The target is a bacterial two-component response regulator, possibly just one domain of it.

Target sequence: MIAVVDDDPFVRDGLKNLLLSIDHNAMTFESAEEFLGAAEKDSVTCVVADVRMGGISGIEMQDRLKSTGFSAPIIFLTAHCDDATRTRALSGGAFAFLCKPFDEDELLASIGSALTSIQRI

Starting minibinder: SEPEAKKLGQALAEEVAKAKTVEKTEEIGEKVEREFNKVKMEEEKLVVKRYFFLRLLELHDPEEPKEITKAKIKVIEMLGSLQ

Every structure and every effect on binding described here is a computational prediction, not a measurement.

The first variant is R55E, in the binder's third helix, where the arginine only grazes the target's E104. Predicted binding is essentially unchanged. The new glutamate sits near E104, like charge beside like charge, yet shows no clear penalty, perhaps because the position is peripheral. The starting design remains the current lead.

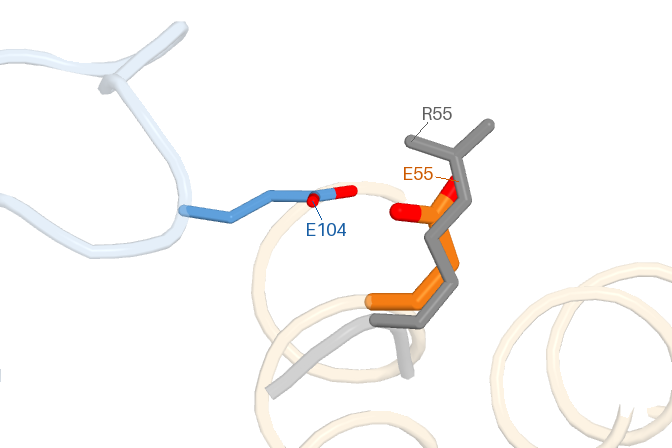
R55E beside the target's E104, with the old side chain in gray, the new one in orange and target residues in blue. The close-ups each come from a single predicted structure, whose polar contacts are dashed; the description keeps to bonds found in a majority of the models.

L46S, also in helix 3, replaces a leucine that brushes the target's S21. The prediction comes out about even, and the swap is not kept. The serine makes a hydrogen bond to the backbone of S21, but an exposed bond competes with water and may be worth little.

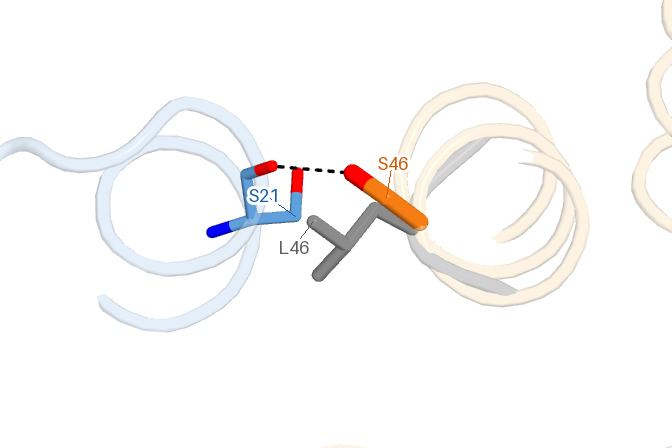
L46S and the target's S21.

Over in helix 4, G80W puts a tryptophan in place of a glycine that has only faint contact with the target's N17. This variant falls far behind in the prediction. The ring does pack against the target's N17, L18 and S21, but the binder residues around it change partners: R50 leaves I22, F53 leaves N17 and L54 leaves L18. Although R50 and F53 find other contacts, the bulky ring probably disrupts a better arrangement.

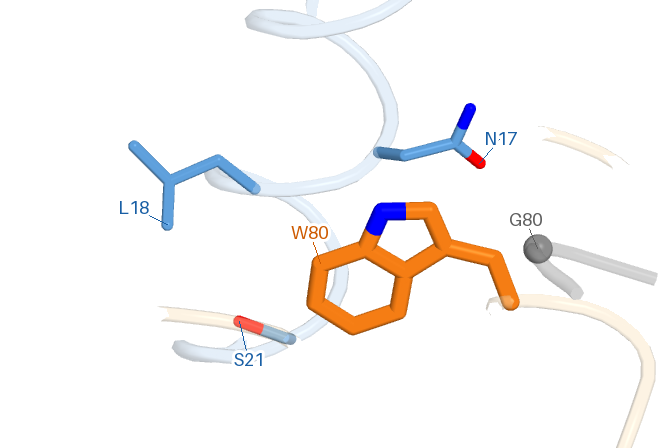
G80W with N17, L18 and S21 of the target.

E58M changes a helix 3 glutamate that lies close to the target's E104, another negative charge. Predicted binding is improved, and this variant becomes the current lead. The methionine packs against F102 in a target loop. The likely benefit is twofold, since a repulsion disappears and a flexible, nonpolar side chain gains an aromatic partner.

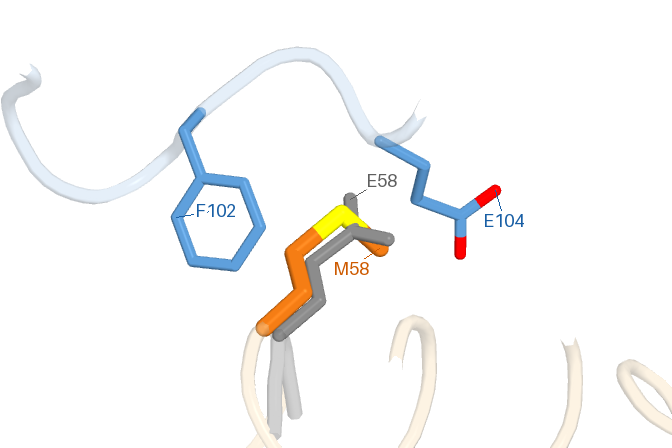
E58M with the target's F102 and E104.

R50N shortens a helix 3 arginine that rests against the target's I22 and L108. The swap is predicted to diminish binding and is dropped. Asparagine barely reaches L18, S21 and I22 on the target, and a new contact between the binder's K49 and S21 does not make up for it. Arginine's long carbon stem seems to be useful here as a cover for hydrophobic residues.

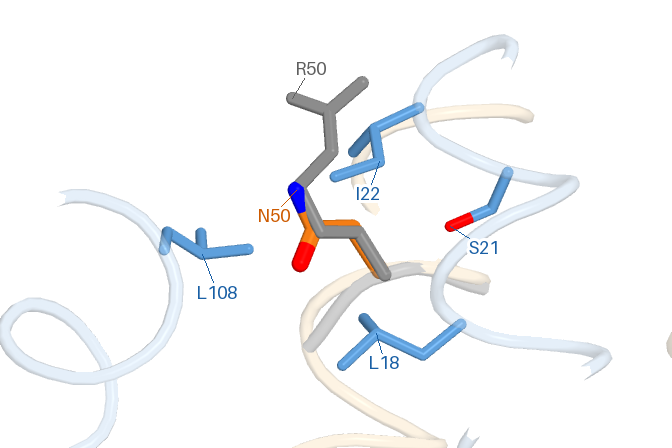
R50N with target residues L18, S21, I22 and L108.

Next door, Y51F removes the hydroxyl from a tyrosine that hydrogen-bonds to the target's D105. Predicted binding holds steady, so the current lead stays. The phenylalanine loses that bond and only skims the target's E104, which suggests the bond contributes little.

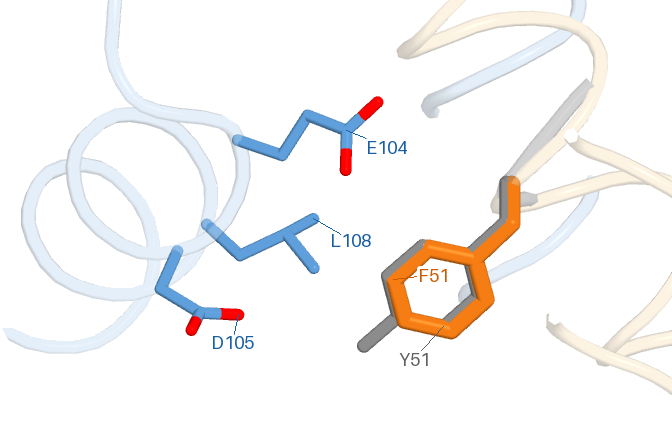
Y51F near the target's E104, D105 and L108.

A17S lies in the binder's first helix, at an alanine with no lasting contact with the target. It makes no clear difference to the prediction and is not carried forward. The serine has no steady partner on the target either. The binder's M58 picks up some packing on E104, with no evident benefit.

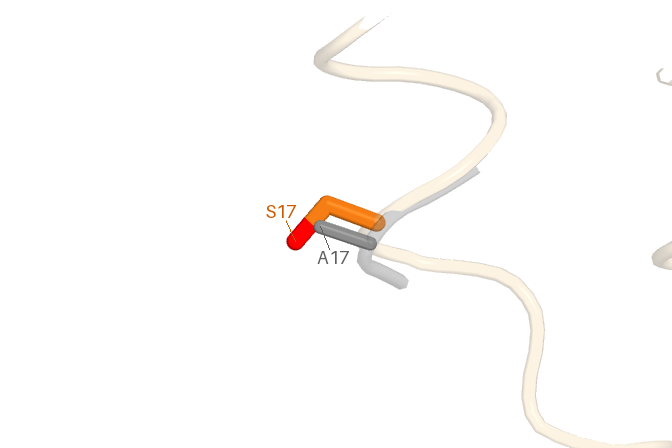
A17S, with no target residue close enough to be drawn.

H60D sits in the loop after helix 3, where the histidine hydrogen-bonds to the target's D8 and packs against D8 and F10. In the prediction, this variant scores below the current lead. Aspartate keeps the F10 contact and forms a salt bridge with the target's K100, but it gives up the hydrogen bond and places a negative charge beside D8. The binder's K72 also slips off F10. The new salt bridge apparently cannot repay these losses.

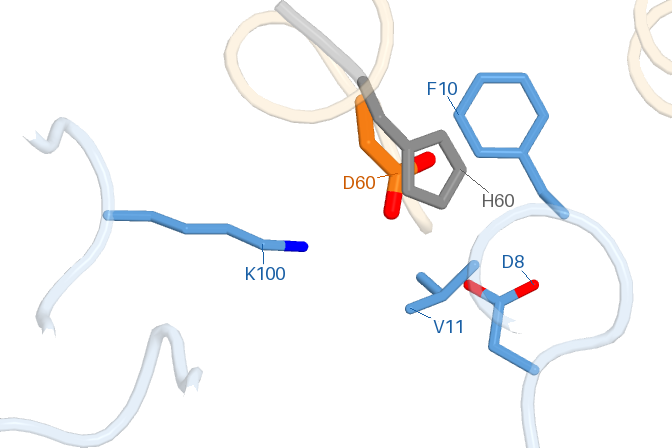
H60D among the target's D8, F10, V11 and K100.

I73F enlarges a helix 4 isoleucine that packs against the target's P9, F10 and D13. It is predicted to destabilize the complex severely. The phenylalanine still touches P9 and D13 but loses F10, the aromatic ring around which several binder side chains gather. A large, flat ring probably cannot fit the space that the compact, branched isoleucine fills.

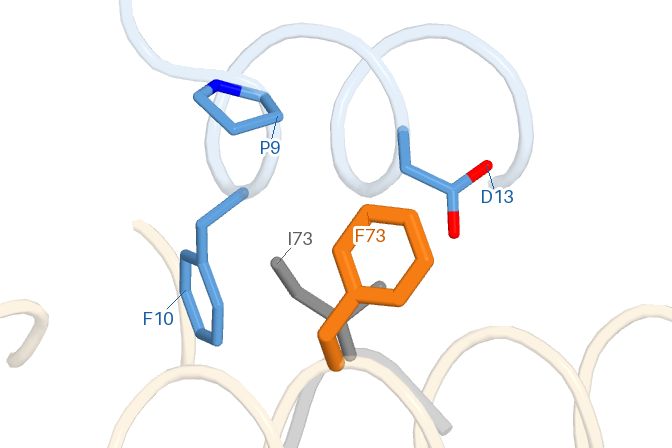
I73F with P9, F10 and D13 of the target.

Back in helix 1, Q10R replaces a binder glutamine that hydrogen-bonds to the target's E104. Predicted binding stays about where it was, and the glutamine is retained. The arginine forms a salt bridge with E104, and the binder's L57 gains contact with F102. Trading one polar link for another may gain little, since charged groups must shed water to pair up.

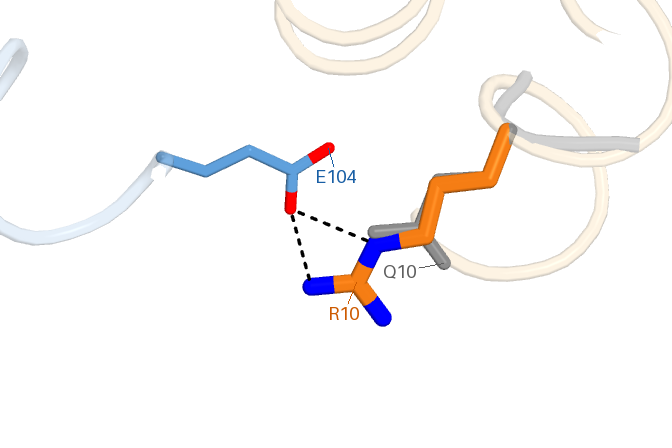
The binder's Q10R and the target's E104.

H60A returns to the loop histidine that contacts the target's D8 and F10. Predicted binding is reduced, so the histidine stays. Alanine still touches F10 but no longer engages D8. Because it carries no charge, repulsion alone is unlikely to explain the earlier aspartate result. Both swaps lose the hydrogen bond and packing with D8, which is the simplest shared explanation.

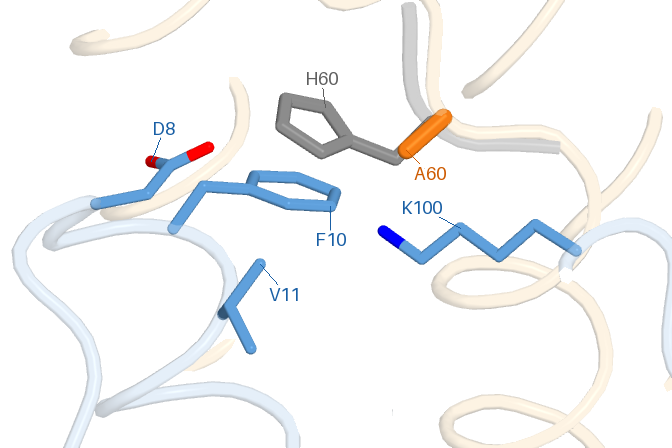
H60A with the target's D8, F10, V11 and K100.

L54A trims a helix 3 leucine that packs against the target's L18, E104, L107 and L108. The variant comes out level with the current lead in the prediction and is not adopted. Of those four partners, alanine keeps only E104, and the binder's Q10 loses its hydrogen bond to that residue. Meanwhile the binder's K6 forms a salt bridge with D105, and Y51 settles against E104 and D105. These gains may offset the lost packing.

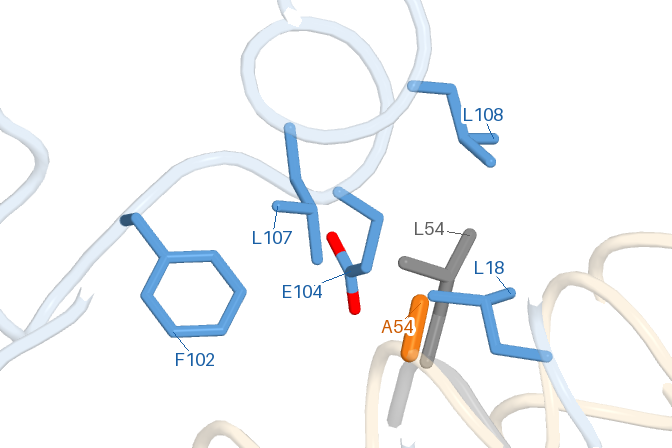
L54A with target residues L18, F102, E104, L107 and L108.

F53Y adds a hydroxyl to a helix 3 ring that lies against the target's N17 and L18. Predicted binding is unchanged, and the current lead stands. Tyrosine packs against the same two residues, so the ring appears to do the work while the hydroxyl is simply tolerated.

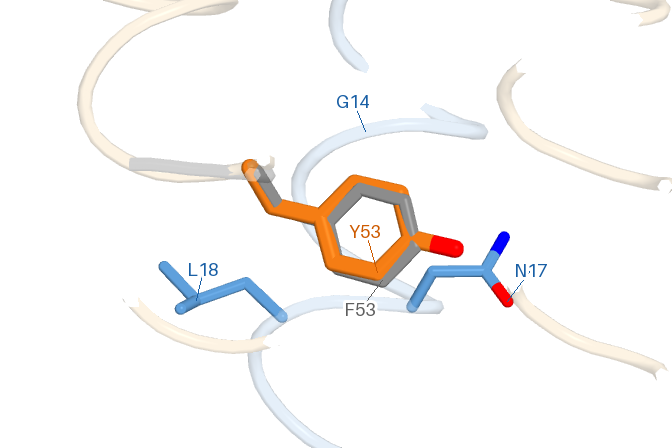
F53Y beside the target's G14, N17 and L18.

M58R revisits the methionine introduced earlier, which packs against the target's F102. The swap is predicted to boost binding, and this variant takes over as the current lead. Arginine packs along the target's P101, F102 and E104 and hydrogen-bonds to the backbone of F102, while the binder's L57 also reaches F102. Some contacts fade: the binder's Q10 loses its bond to E104, R50 leaves L108 and L54 leaves L107. Arginine plausibly supplies methionine's packing plus a hydrogen bond, with a charge that suits this acidic stretch better than the original glutamate did.

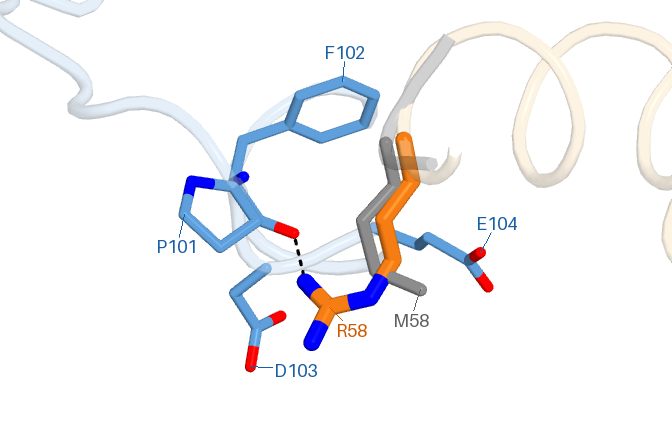
M58R with the target's P101, F102, D103 and E104.

L54F puts an aromatic ring in place of the leucine, which in the current lead touches the target's L18, E104 and L108. Predicted binding is sharply reduced. Phenylalanine keeps L18 and E104 and trades L108 for F102. The binder's R58 stops packing on F102 and E104, and R55 loses a salt bridge that it makes with E104 in the current lead. Despite added contacts from Y51 and L57, the ring seems to crowd out useful neighbors.

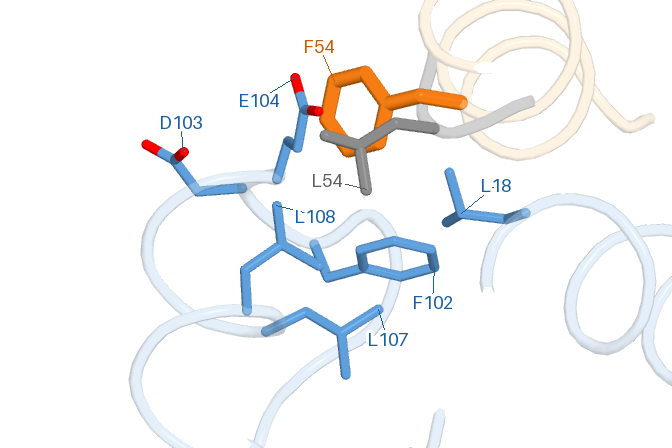
L54F among the target's L18, F102, D103, E104, L107 and L108.

L54K places a positive charge at the same site, where leucine meets the target's L18, E104 and L108. This variant comes out far behind in the prediction. Lysine keeps L18 and E104 and forms a salt bridge with D105, but it loses L108, and the binder's R58 no longer packs on P101 or F102. Holding a charge against a hydrophobic patch is probably costly. Since alanine was tolerated in the previous lead, the trouble with lysine and phenylalanine likely lies more in what they disturb than in the missing leucine.

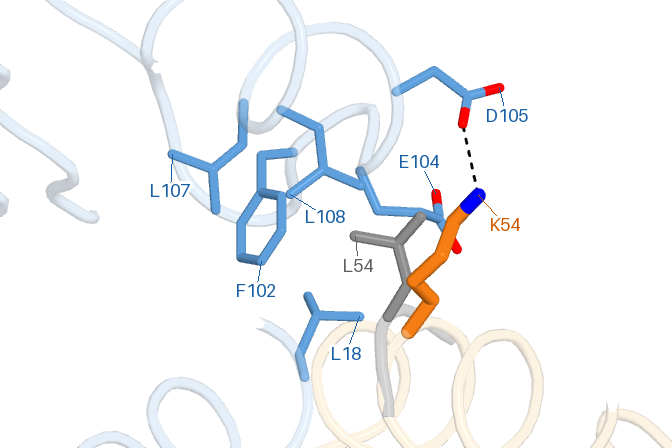
L54K with the target's L18, F102, E104, D105, L107 and L108.

Y51H changes the helix 3 tyrosine, which by now only grazes the target's L108. Predicted binding shows no real change, and the swap is not kept. Histidine makes no steady contact with the target. Together with Y51F, this suggests that the interface depends little on this side chain.

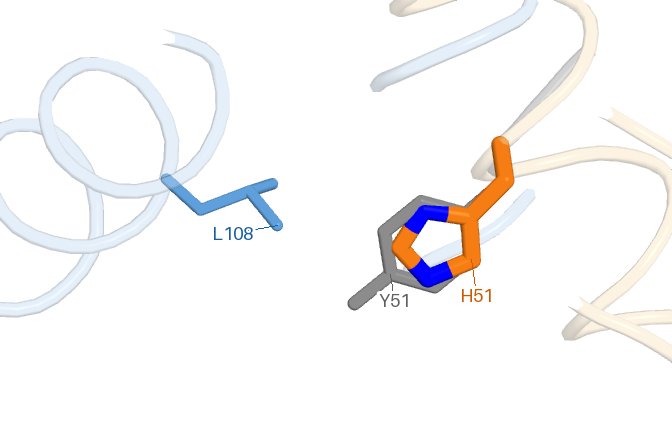
Y51H and the target's L108.

The best design overall is the M58R variant. It differs from the start by a single net swap, E58R, reached by way of methionine. Its predicted binding is far better than that of the starting design, and its interface is modelled with confidence.

Final minibinder: SEPEAKKLGQALAEEVAKAKTVEKTEEIGEKVEREFNKVKMEEEKLVVKRYFFLRLLRLHDPEEPKEITKAKIKVIEMLGSLQ

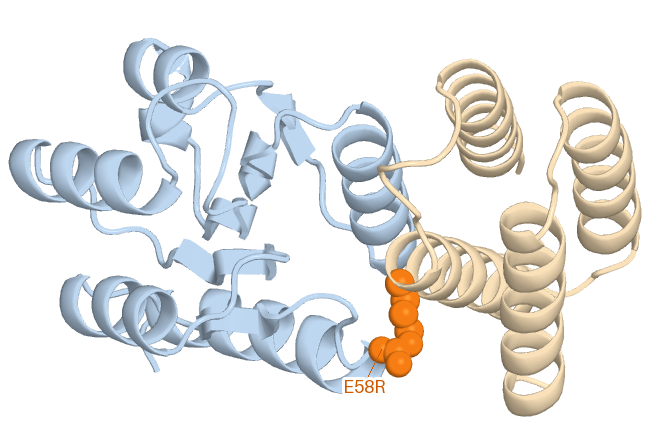
The final complex, with the target in pale blue, the binder in pale orange and the one changed side chain, R58, as orange spheres.

For this target, the predictions favor a closely fitted, largely nonpolar interface built from helices 3 and 4. The binder's L56, H60, T69, K72, I73 and I76 surround the target's F10, while L57 covers V11, G14, L15 and F102. Of these, only positions 60 and 73 were varied. Position 60 favors histidine, which can hydrogen-bond to the target's D8, and position 73 favors compact isoleucine over an aromatic ring. Near the target's N17, L18 and I22, binder position 53 accepts phenylalanine or tyrosine, and position 50 prefers arginine's long reach to asparagine.

The predicted gains come from binder position 58, which favors a long side chain that can lie along the target's F102 loop, best of all an arginine that also bonds to its backbone. Nearby, position 54 suits a modest nonpolar residue, either leucine or alanine.

The predictions argue against bulky rings at binder positions 54, 73 and 80, lysine at 54, and acidic residues at 58 and 60. The swaps tried at 10, 17, 46, 51 and 55 make little difference. A new hydrogen bond or salt bridge is not enough by itself, and the favored swaps are those that add packing while leaving the main neighboring contacts in place.